# Nanobody substitutions against the putative ribonuclease YokI

The target is the putative ribonuclease YokI from Eubacteriales, possibly a single domain of it: MPKEYDIVEYGEKAPGFENHHGVMDKWLTENVDEYSSRAADSTSVRLTQDHHAQTKSIFQKWKIENFGFKGKVDWKNISPREIFNLSEQMFDAAGVPQNVRNDYYTELTSYLYKLLDKG

The starting binder is a 126-residue nanobody (VHH): QVQLQESGGGLVQAGGSLRLSCAASGNSISPFIVGWYRQAPGKERELVASINSRGSTNYADSVKGRFTISRDNAKNTVYLQMNSLKPEDTAVYYCAASLSVFSPSSRLSLDLVLYWGQGTQVTVSS

Computed backbone of the complex, before any changes:
Amino acid sequence: MPKEYDIVEYGEKAPGFENHHGVMDKWLTENVDEYSSRAADSTSVRLTQDHHAQTKSIFQKWKIENFGFKGKVDWKNISPREIFNLSEQMFDAAGVPQNVRNDYYTELTSYLYKLLDKG
Amino acid sequence: QVQLQESGGGLVQAGGSLRLSCAASGNSISPFIVGWYRQAPGKERELVASINSRGSTNYADSVKGRFTISRDNAKNTVYLQMNSLKPEDTAVYYCAASLSVFSPSSRLSLDLVLYWGQGTQVTVSS
């Protein structure tokens, strides 16, 4: 049975849930050459619609604080420390348990190595 | 959320050996790239060696062939075996870690480091 906080491939849909890229999809697209935006096999965390909306709210607040209301994010100049902090704030907003976060980073790392091995 | 504790430093004569350990607590090191930086008085921190989550390694030219980095995920620990020590290896050695997702290569650049240990002194006398 699908559960909130399952680590899943982005394309693996379940009714009532949305799949969240814990490390921002755009950051990976701009900073990891082998990564393709929103790839169906990319690593994600299953969230309820309400929790996923809260992660989006955190992202908008972060964007406004750092780039202003009309500013565009310069993803290549966002440091790993800053994107990690953003990832954790979004996870906080969605109530993601620490063990799930560790599993997510482990799976994402394996996914990226798989891409590097094919590329 | 990850704490790093170094051990194994000390005073050793030139030509001798030391083994440094970096024990992690708080979370598994499985998704992490871990490395050793060193800083001699009056100098900038420099990367000595790093090992990514797959076990691929990177070494500074000055230590290649003499130092070996390894990891034991079951013990949540990373080691630096230092052989053929020279007086110029004298420094404070710091364990450093980041997520391998941020450094898919084997090289742990300074700007990628998320967590630092407190450091352990290595002194090599002639």
């Amino acid at each position: 049975m699908p559960k909130e906080y399952d680590i899943v491939e982005y394309g693996e849909k379940a009714p009532g849930f949305e799949n969240h890229h814990g490390v921002m999809d755009k950051w990976l697209t701009e900073n990891v050459d082998e990564y393709s935006s929103r790839a169906a096999d990319s690593t994600s965390v299953r969230l309820t619609q309400d929790h996923h909306a809260q992660t989006k709210s955190i992202f908008q607040k972060w964007k406004i604080e750092n780039f202003g209301f009309k500013g565009k994010v310069d993803w290549k100049n966002i440091s790993p420390r800053e994107i990690f902090n953003l990832s954790e704030q979004m996870f906080d907003a969605a109530g993601v348990p620490q063990n799930v976060r560790n599993d997510y980073y482990t799976e994402l790392t394996s996914y990226l190595y798989k891409l590097l091995d094919k590329g | 959320q990850v704490q790093l504790q170094e051990s194994g430093g000390g005073l050793v004569q030139a030509g001798g050996s030391l083994r440094l350990s970096c024990a992690a607590s708080g979370n598994s090191i499985s998704p992490f790239i871990v490395g050793w930086y060193r800083q001699a008085p009056g100098k900038e921190r420099e990367l000595v060696a790093s090992i990514n989550s797959r076990g691929s390694t990177n070494y500074a030219d000055s230590v290649k062939g003499r130092f070996t980095i390894s990891r034991d995920n079951a013990k949540n620990t990373v080691y630096l075996q230092m052989n053929s020590l020279k007086p110029e290896d004298t420094a404070v050695y710091y364990c450093a870690a980041s997520l391998s997702v941020f450094s898919p290569s084997s090289r742990l650049s300074l700007d990628l480091v998320l967590y630092w240990g407190q450091g352990t002194q290595v002194t090599v006398s002639s």

Residues are numbered sequentially along each chain, without an antibody numbering scheme. All structures and binding outcomes here come from computation, not measurement.

The site is largely helical. The binder's CDR3 lies across nonpolar and aromatic target residues, including W27, P80, I83, F84, Y105, L108, L112 and L116, and its backbone hydrogen-bonds to target R81. CDR1 touches target Y105 and T106, while CDR2 meets target Y113 and D117. Each mutant is made from, and compared with, the best design so far, initially the starting sequence.

## Y115G

Binder Y115, in CDR3, only grazes target R81 and F84. With glycine here, predicted affinity falls sharply, and the tyrosine stays.

The nanobody shifts on the target. CDR1 and binder L112 find new contacts, but CDR2 loses its hold on target Y113 and D117. The tyrosine may support the CDR3 conformation, which a flexible residue without a side chain would do poorly.

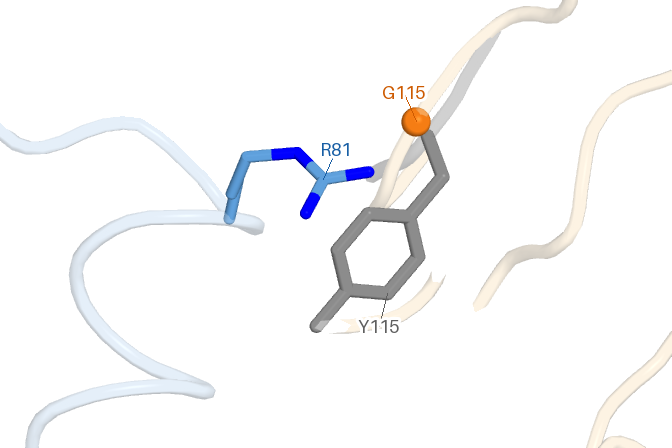
Y115G near target R81, with the old binder laid onto the new pose, the old side chain gray, the new residue orange and the target blue. Only one of the repeated predictions is pictured each time, with dashes for its possible hydrogen bonds; a bond that most other predictions lack is treated as absent in the text.

## L114M

Binder L114, in CDR3, packs against target R81 and F84 and hydrogen-bonds to R81 through its backbone. Methionine lowers predicted affinity and is not kept.

M114 touches both residues and reaches target P80, but the backbone bond is gone. A longer, more flexible chain probably fits less snugly than leucine.

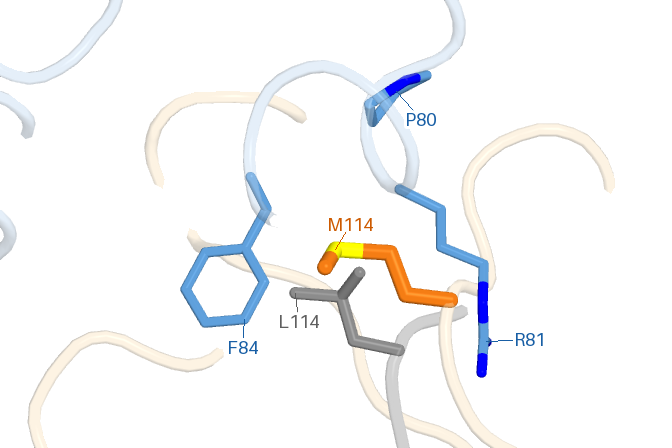
L114M with target P80, R81 and F84.

## V113A

Next door, binder V113 makes a backbone hydrogen bond to target R81. Predicted affinity falls on trimming it to alanine, so valine remains.

The bond survives, and binder N27 gains contact with target N102, while binder P104 leaves target L116. Valine favors an extended backbone and may help hold the loop in shape.

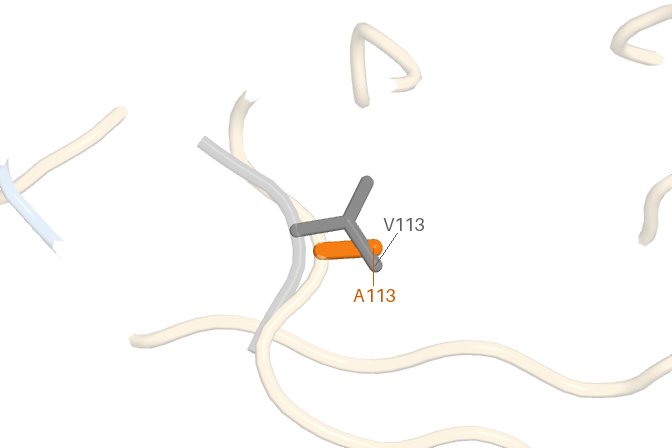
V113A, with no target residue close enough to be drawn.

## L99Y

Binder L99, in CDR3, rests against target F84 and Y105. Tyrosine leaves predicted affinity about the same and is not adopted.

Y99 keeps both partners. Binder N27 picks up target N102, while binder S100 and P104 lose target Y113 and L116, respectively. There seems to be room for a ring, but no net benefit.

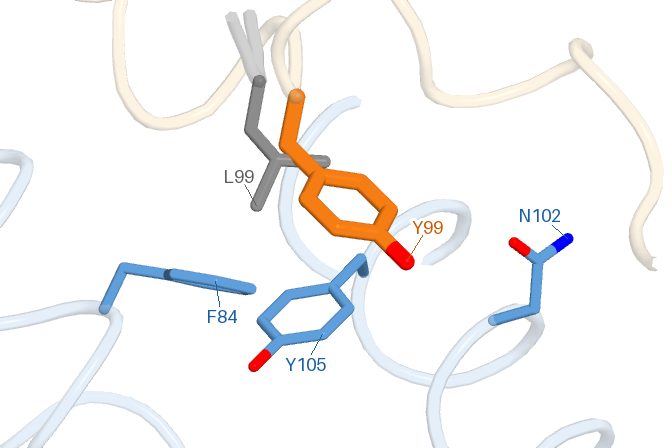
L99Y with target F84, N102 and Y105.

## L114T

This substitution puts a small polar residue in place of binder L114, which lies against target R81 and F84. The fall in predicted affinity is large, and leucine is retained.

T114 keeps the packing and backbone bond with R81 but no longer reaches F84. A new backbone bond from binder P104 to target Y113 does not compensate. Together with methionine, this suggests that the position needs a well-fitted nonpolar group against F84.

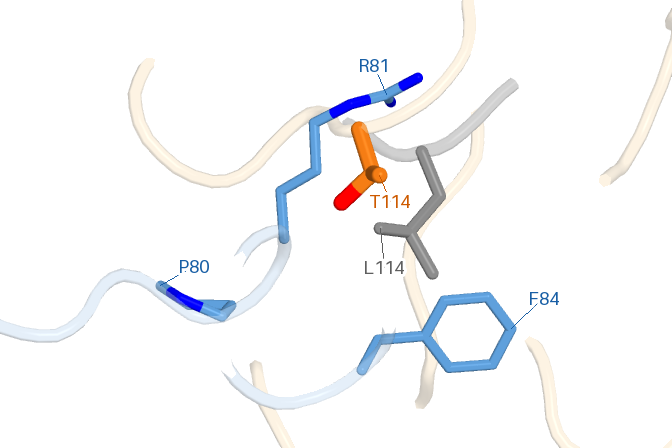
L114T with target P80, R81 and F84.

## L99I

Isoleucine replaces its isomer, binder L99, against target F84 and Y105. Predicted affinity falls, and the starting design remains the best so far.

Both contacts persist, and binder S30 gains a hydrogen bond to target T106, so the contacts do not explain the loss. Branching at the beta carbon, which neither leucine nor tyrosine has, may suit this backbone poorly.

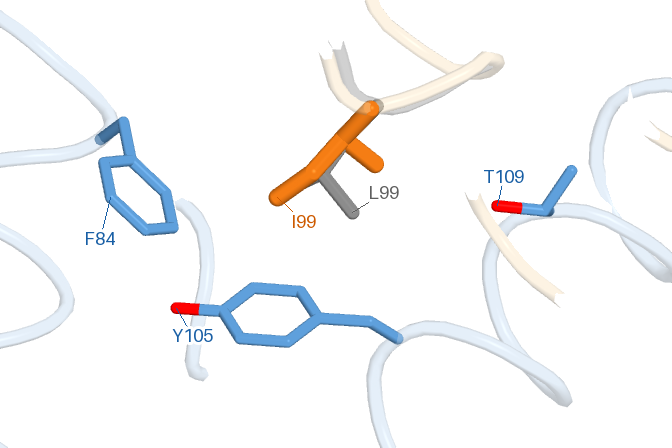
L99I with target F84, Y105 and T109.

## L112E

Binder L112, in CDR3, packs against target P80. With glutamate, predicted affinity rises, making this mutant the best design so far.

E112 still touches P80. Binder S28 gains a backbone hydrogen bond to target N102, and binder P104 loses its packing on target L116. A negative charge may be welcome near target R81, but no salt bridge appears, so the cause is uncertain.

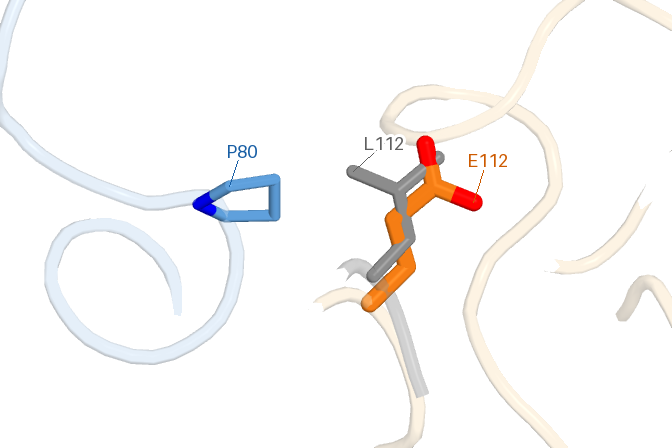
L112E with target P80.

## R54K

Binder R54, in CDR2, lies against target Y113 and forms a salt bridge with target D117. Lysine preserves the charge, yet predicted affinity falls and arginine stays.

K54 makes both interactions, although binder S28 loses its bond to target N102. Arginine's flat guanidinium group may pair better with a carboxylate and an aromatic ring than lysine's amine does.

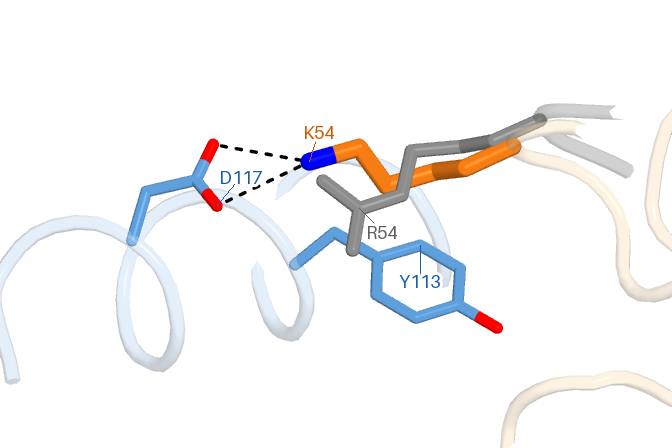
R54K with target Y113 and D117.

## P104L

In the best design so far, binder P104 in CDR3 only brushes target Y113 and L116. Leucine raises predicted affinity and is carried forward alongside E112.

L104 packs against target V32, L112, Y113 and L116 and makes a backbone hydrogen bond to Y113. Binder V101 also reaches target T109. The longer side chain likely covers a nonpolar patch that proline left underused.

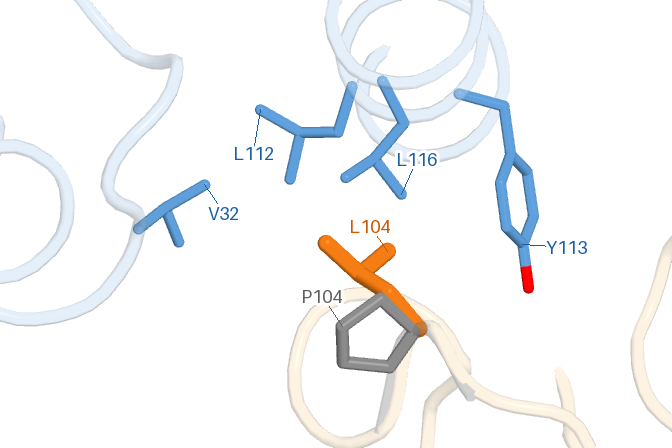
P104L with target V32, L112, Y113 and L116.

## V101F

Binder V101, in CDR3, touches target L108, T109 and L112. Predicted affinity rises with phenylalanine, which joins E112 and L104 in the best design so far.

F101 packs against target V23, W27, I83, Y105 and L108. It takes over V23, W27 and I83 from binder F102, which gains target R81. Binder D111 adds a backbone bond to R81, and binder N27 meets target N102. The ring appears to fill a hydrophobic pocket too deep for valine.

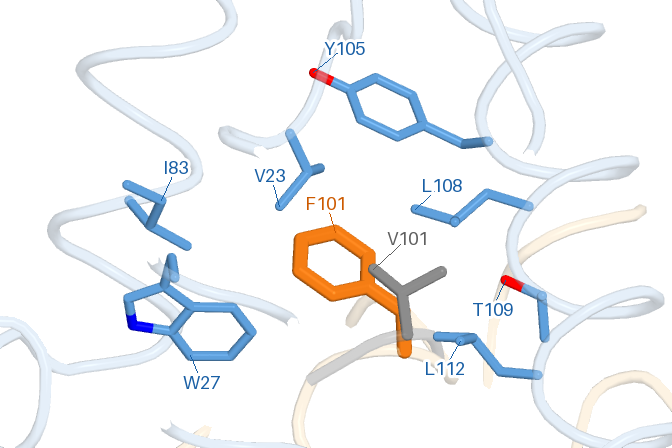
V101F with target V23, W27, I83, Y105, L108, T109 and L112.

## S53T

Binder S53, in CDR2, makes only glancing contact with target T109 and Y113. Predicted affinity is essentially unchanged with threonine, so serine stays.

T53 packs against T109, and binder F101 adds target F84. The extra methyl group seems to fit while burying too little surface to matter.

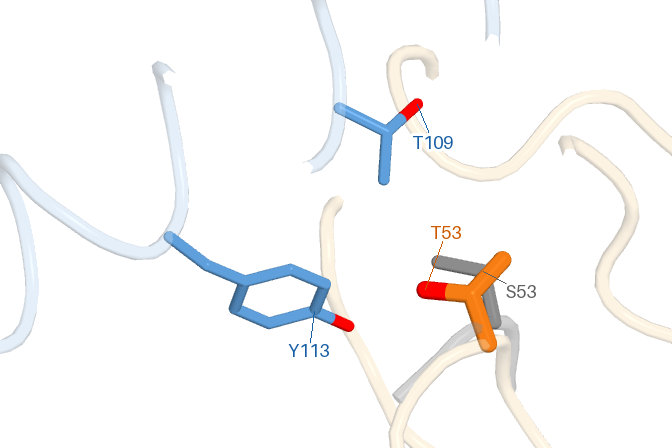
S53T with target T109 and Y113.

## S106P

Binder S106, in CDR3, has no lasting contact with the target. Proline makes no appreciable difference to predicted affinity and is not kept.

P106 also stays clear of the target. The loop apparently tolerates a stiffer backbone here without profiting from it.

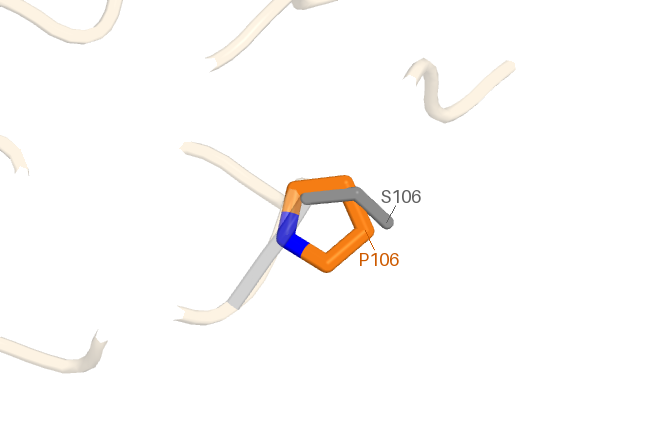
S106P, with no target residue near enough to be drawn.

## R107Y

Binder R107, the next CDR3 residue, likewise makes no steady target contact. With tyrosine, predicted affinity holds about level, and arginine is retained.

Y107 finds no partner either. The position probably faces solvent, where trading a charge for a ring matters little to the interface.

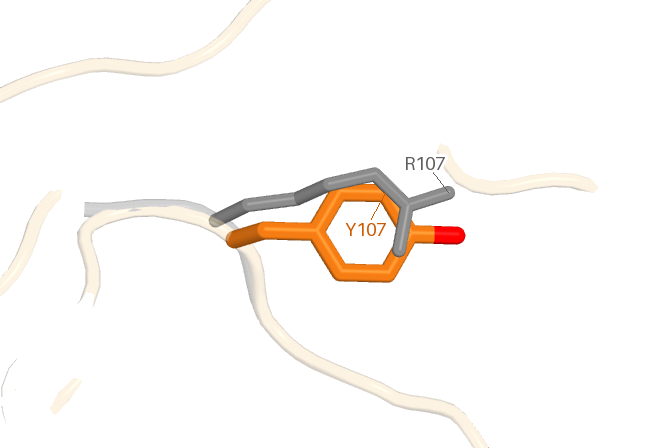
R107Y, with no target residue within drawing range.

## L114F

Binder L114 now packs against target F84 alone. Substituting phenylalanine makes predicted affinity fall steeply, and leucine stays.

F114 touches target R81 and F84, but binder F101 loses target W27 and I83, and binder N27 loses target N102. The bulky ring may push CDR3 out of its seat. With methionine and threonine also disfavored, leucine's particular size and shape seem to matter.

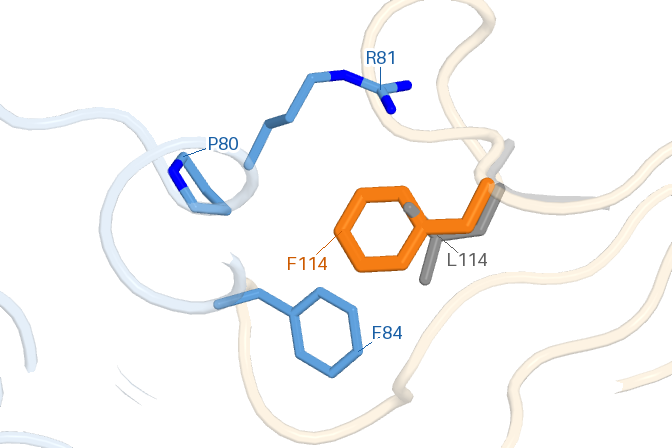
L114F with target P80, R81 and F84.

## R54Y

Tyrosine replaces binder R54, the partner of target Y113 and D117. Predicted affinity falls a long way, and the substitution is not kept.

Y54 still packs against Y113, but the salt bridge disappears, and binder F101 loses target I83. Since lysine costs less, the positive charge probably matters most, with arginine's geometry adding to it.

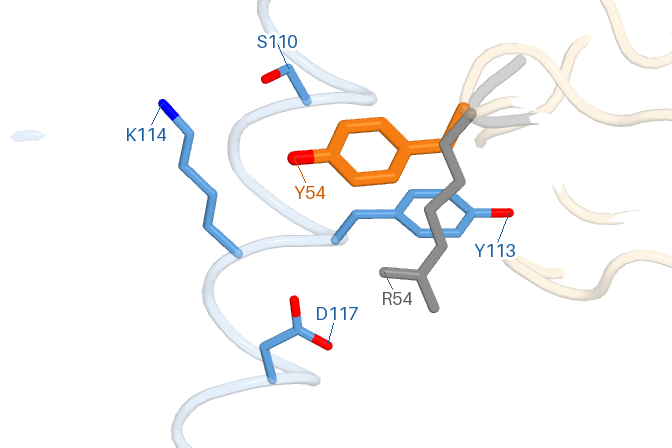
R54Y with target S110, Y113, K114 and D117.

## The resulting design

The best design overall carries V101F, P104L and L112E: QVQLQESGGGLVQAGGSLRLSCAASGNSISPFIVGWYRQAPGKERELVASINSRGSTNYADSVKGRFTISRDNAKNTVYLQMNSLKPEDTAVYYCAASLSFFSLSSRLSLDEVLYWGQGTQVTVSS

Its predicted affinity is far above that of the starting nanobody, and its interface is modelled with confidence.

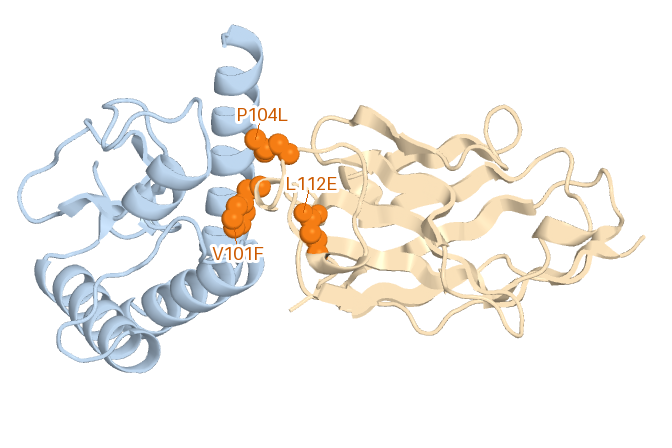
The whole final complex, with the target pale blue, the binder pale orange and the side chains that differ from the start as orange spheres.

## What this target wants from a binder

The predictions favor a hydrophobic CDR3 core. An aromatic ring at binder 101 fills the pocket of target V23, W27, I83, Y105 and L108, and leucine at binder 104 covers target L112, Y113 and L116. Binder L99, F102 and L114 surround target F84. Position 99 accepts leucine or tyrosine, whereas 114 prefers leucine to every alternative tried.

Around this core, the models favor arginine at binder 54 for target Y113 and D117, and glutamate over leucine at binder 112. Binder N52 hydrogen-bonds to target Y113, the backbone of binder D111 and V113 holds target R81, and CDR1 rests on target N102, Y105 and T106.

The changes predicted to weaken binding are replacing binder R54 or L114, putting isoleucine at 99, and shrinking V113 or Y115, even though those last side chains hardly touch the target. The substitutions tried at binder 53, 106 and 107 offer no predicted gain.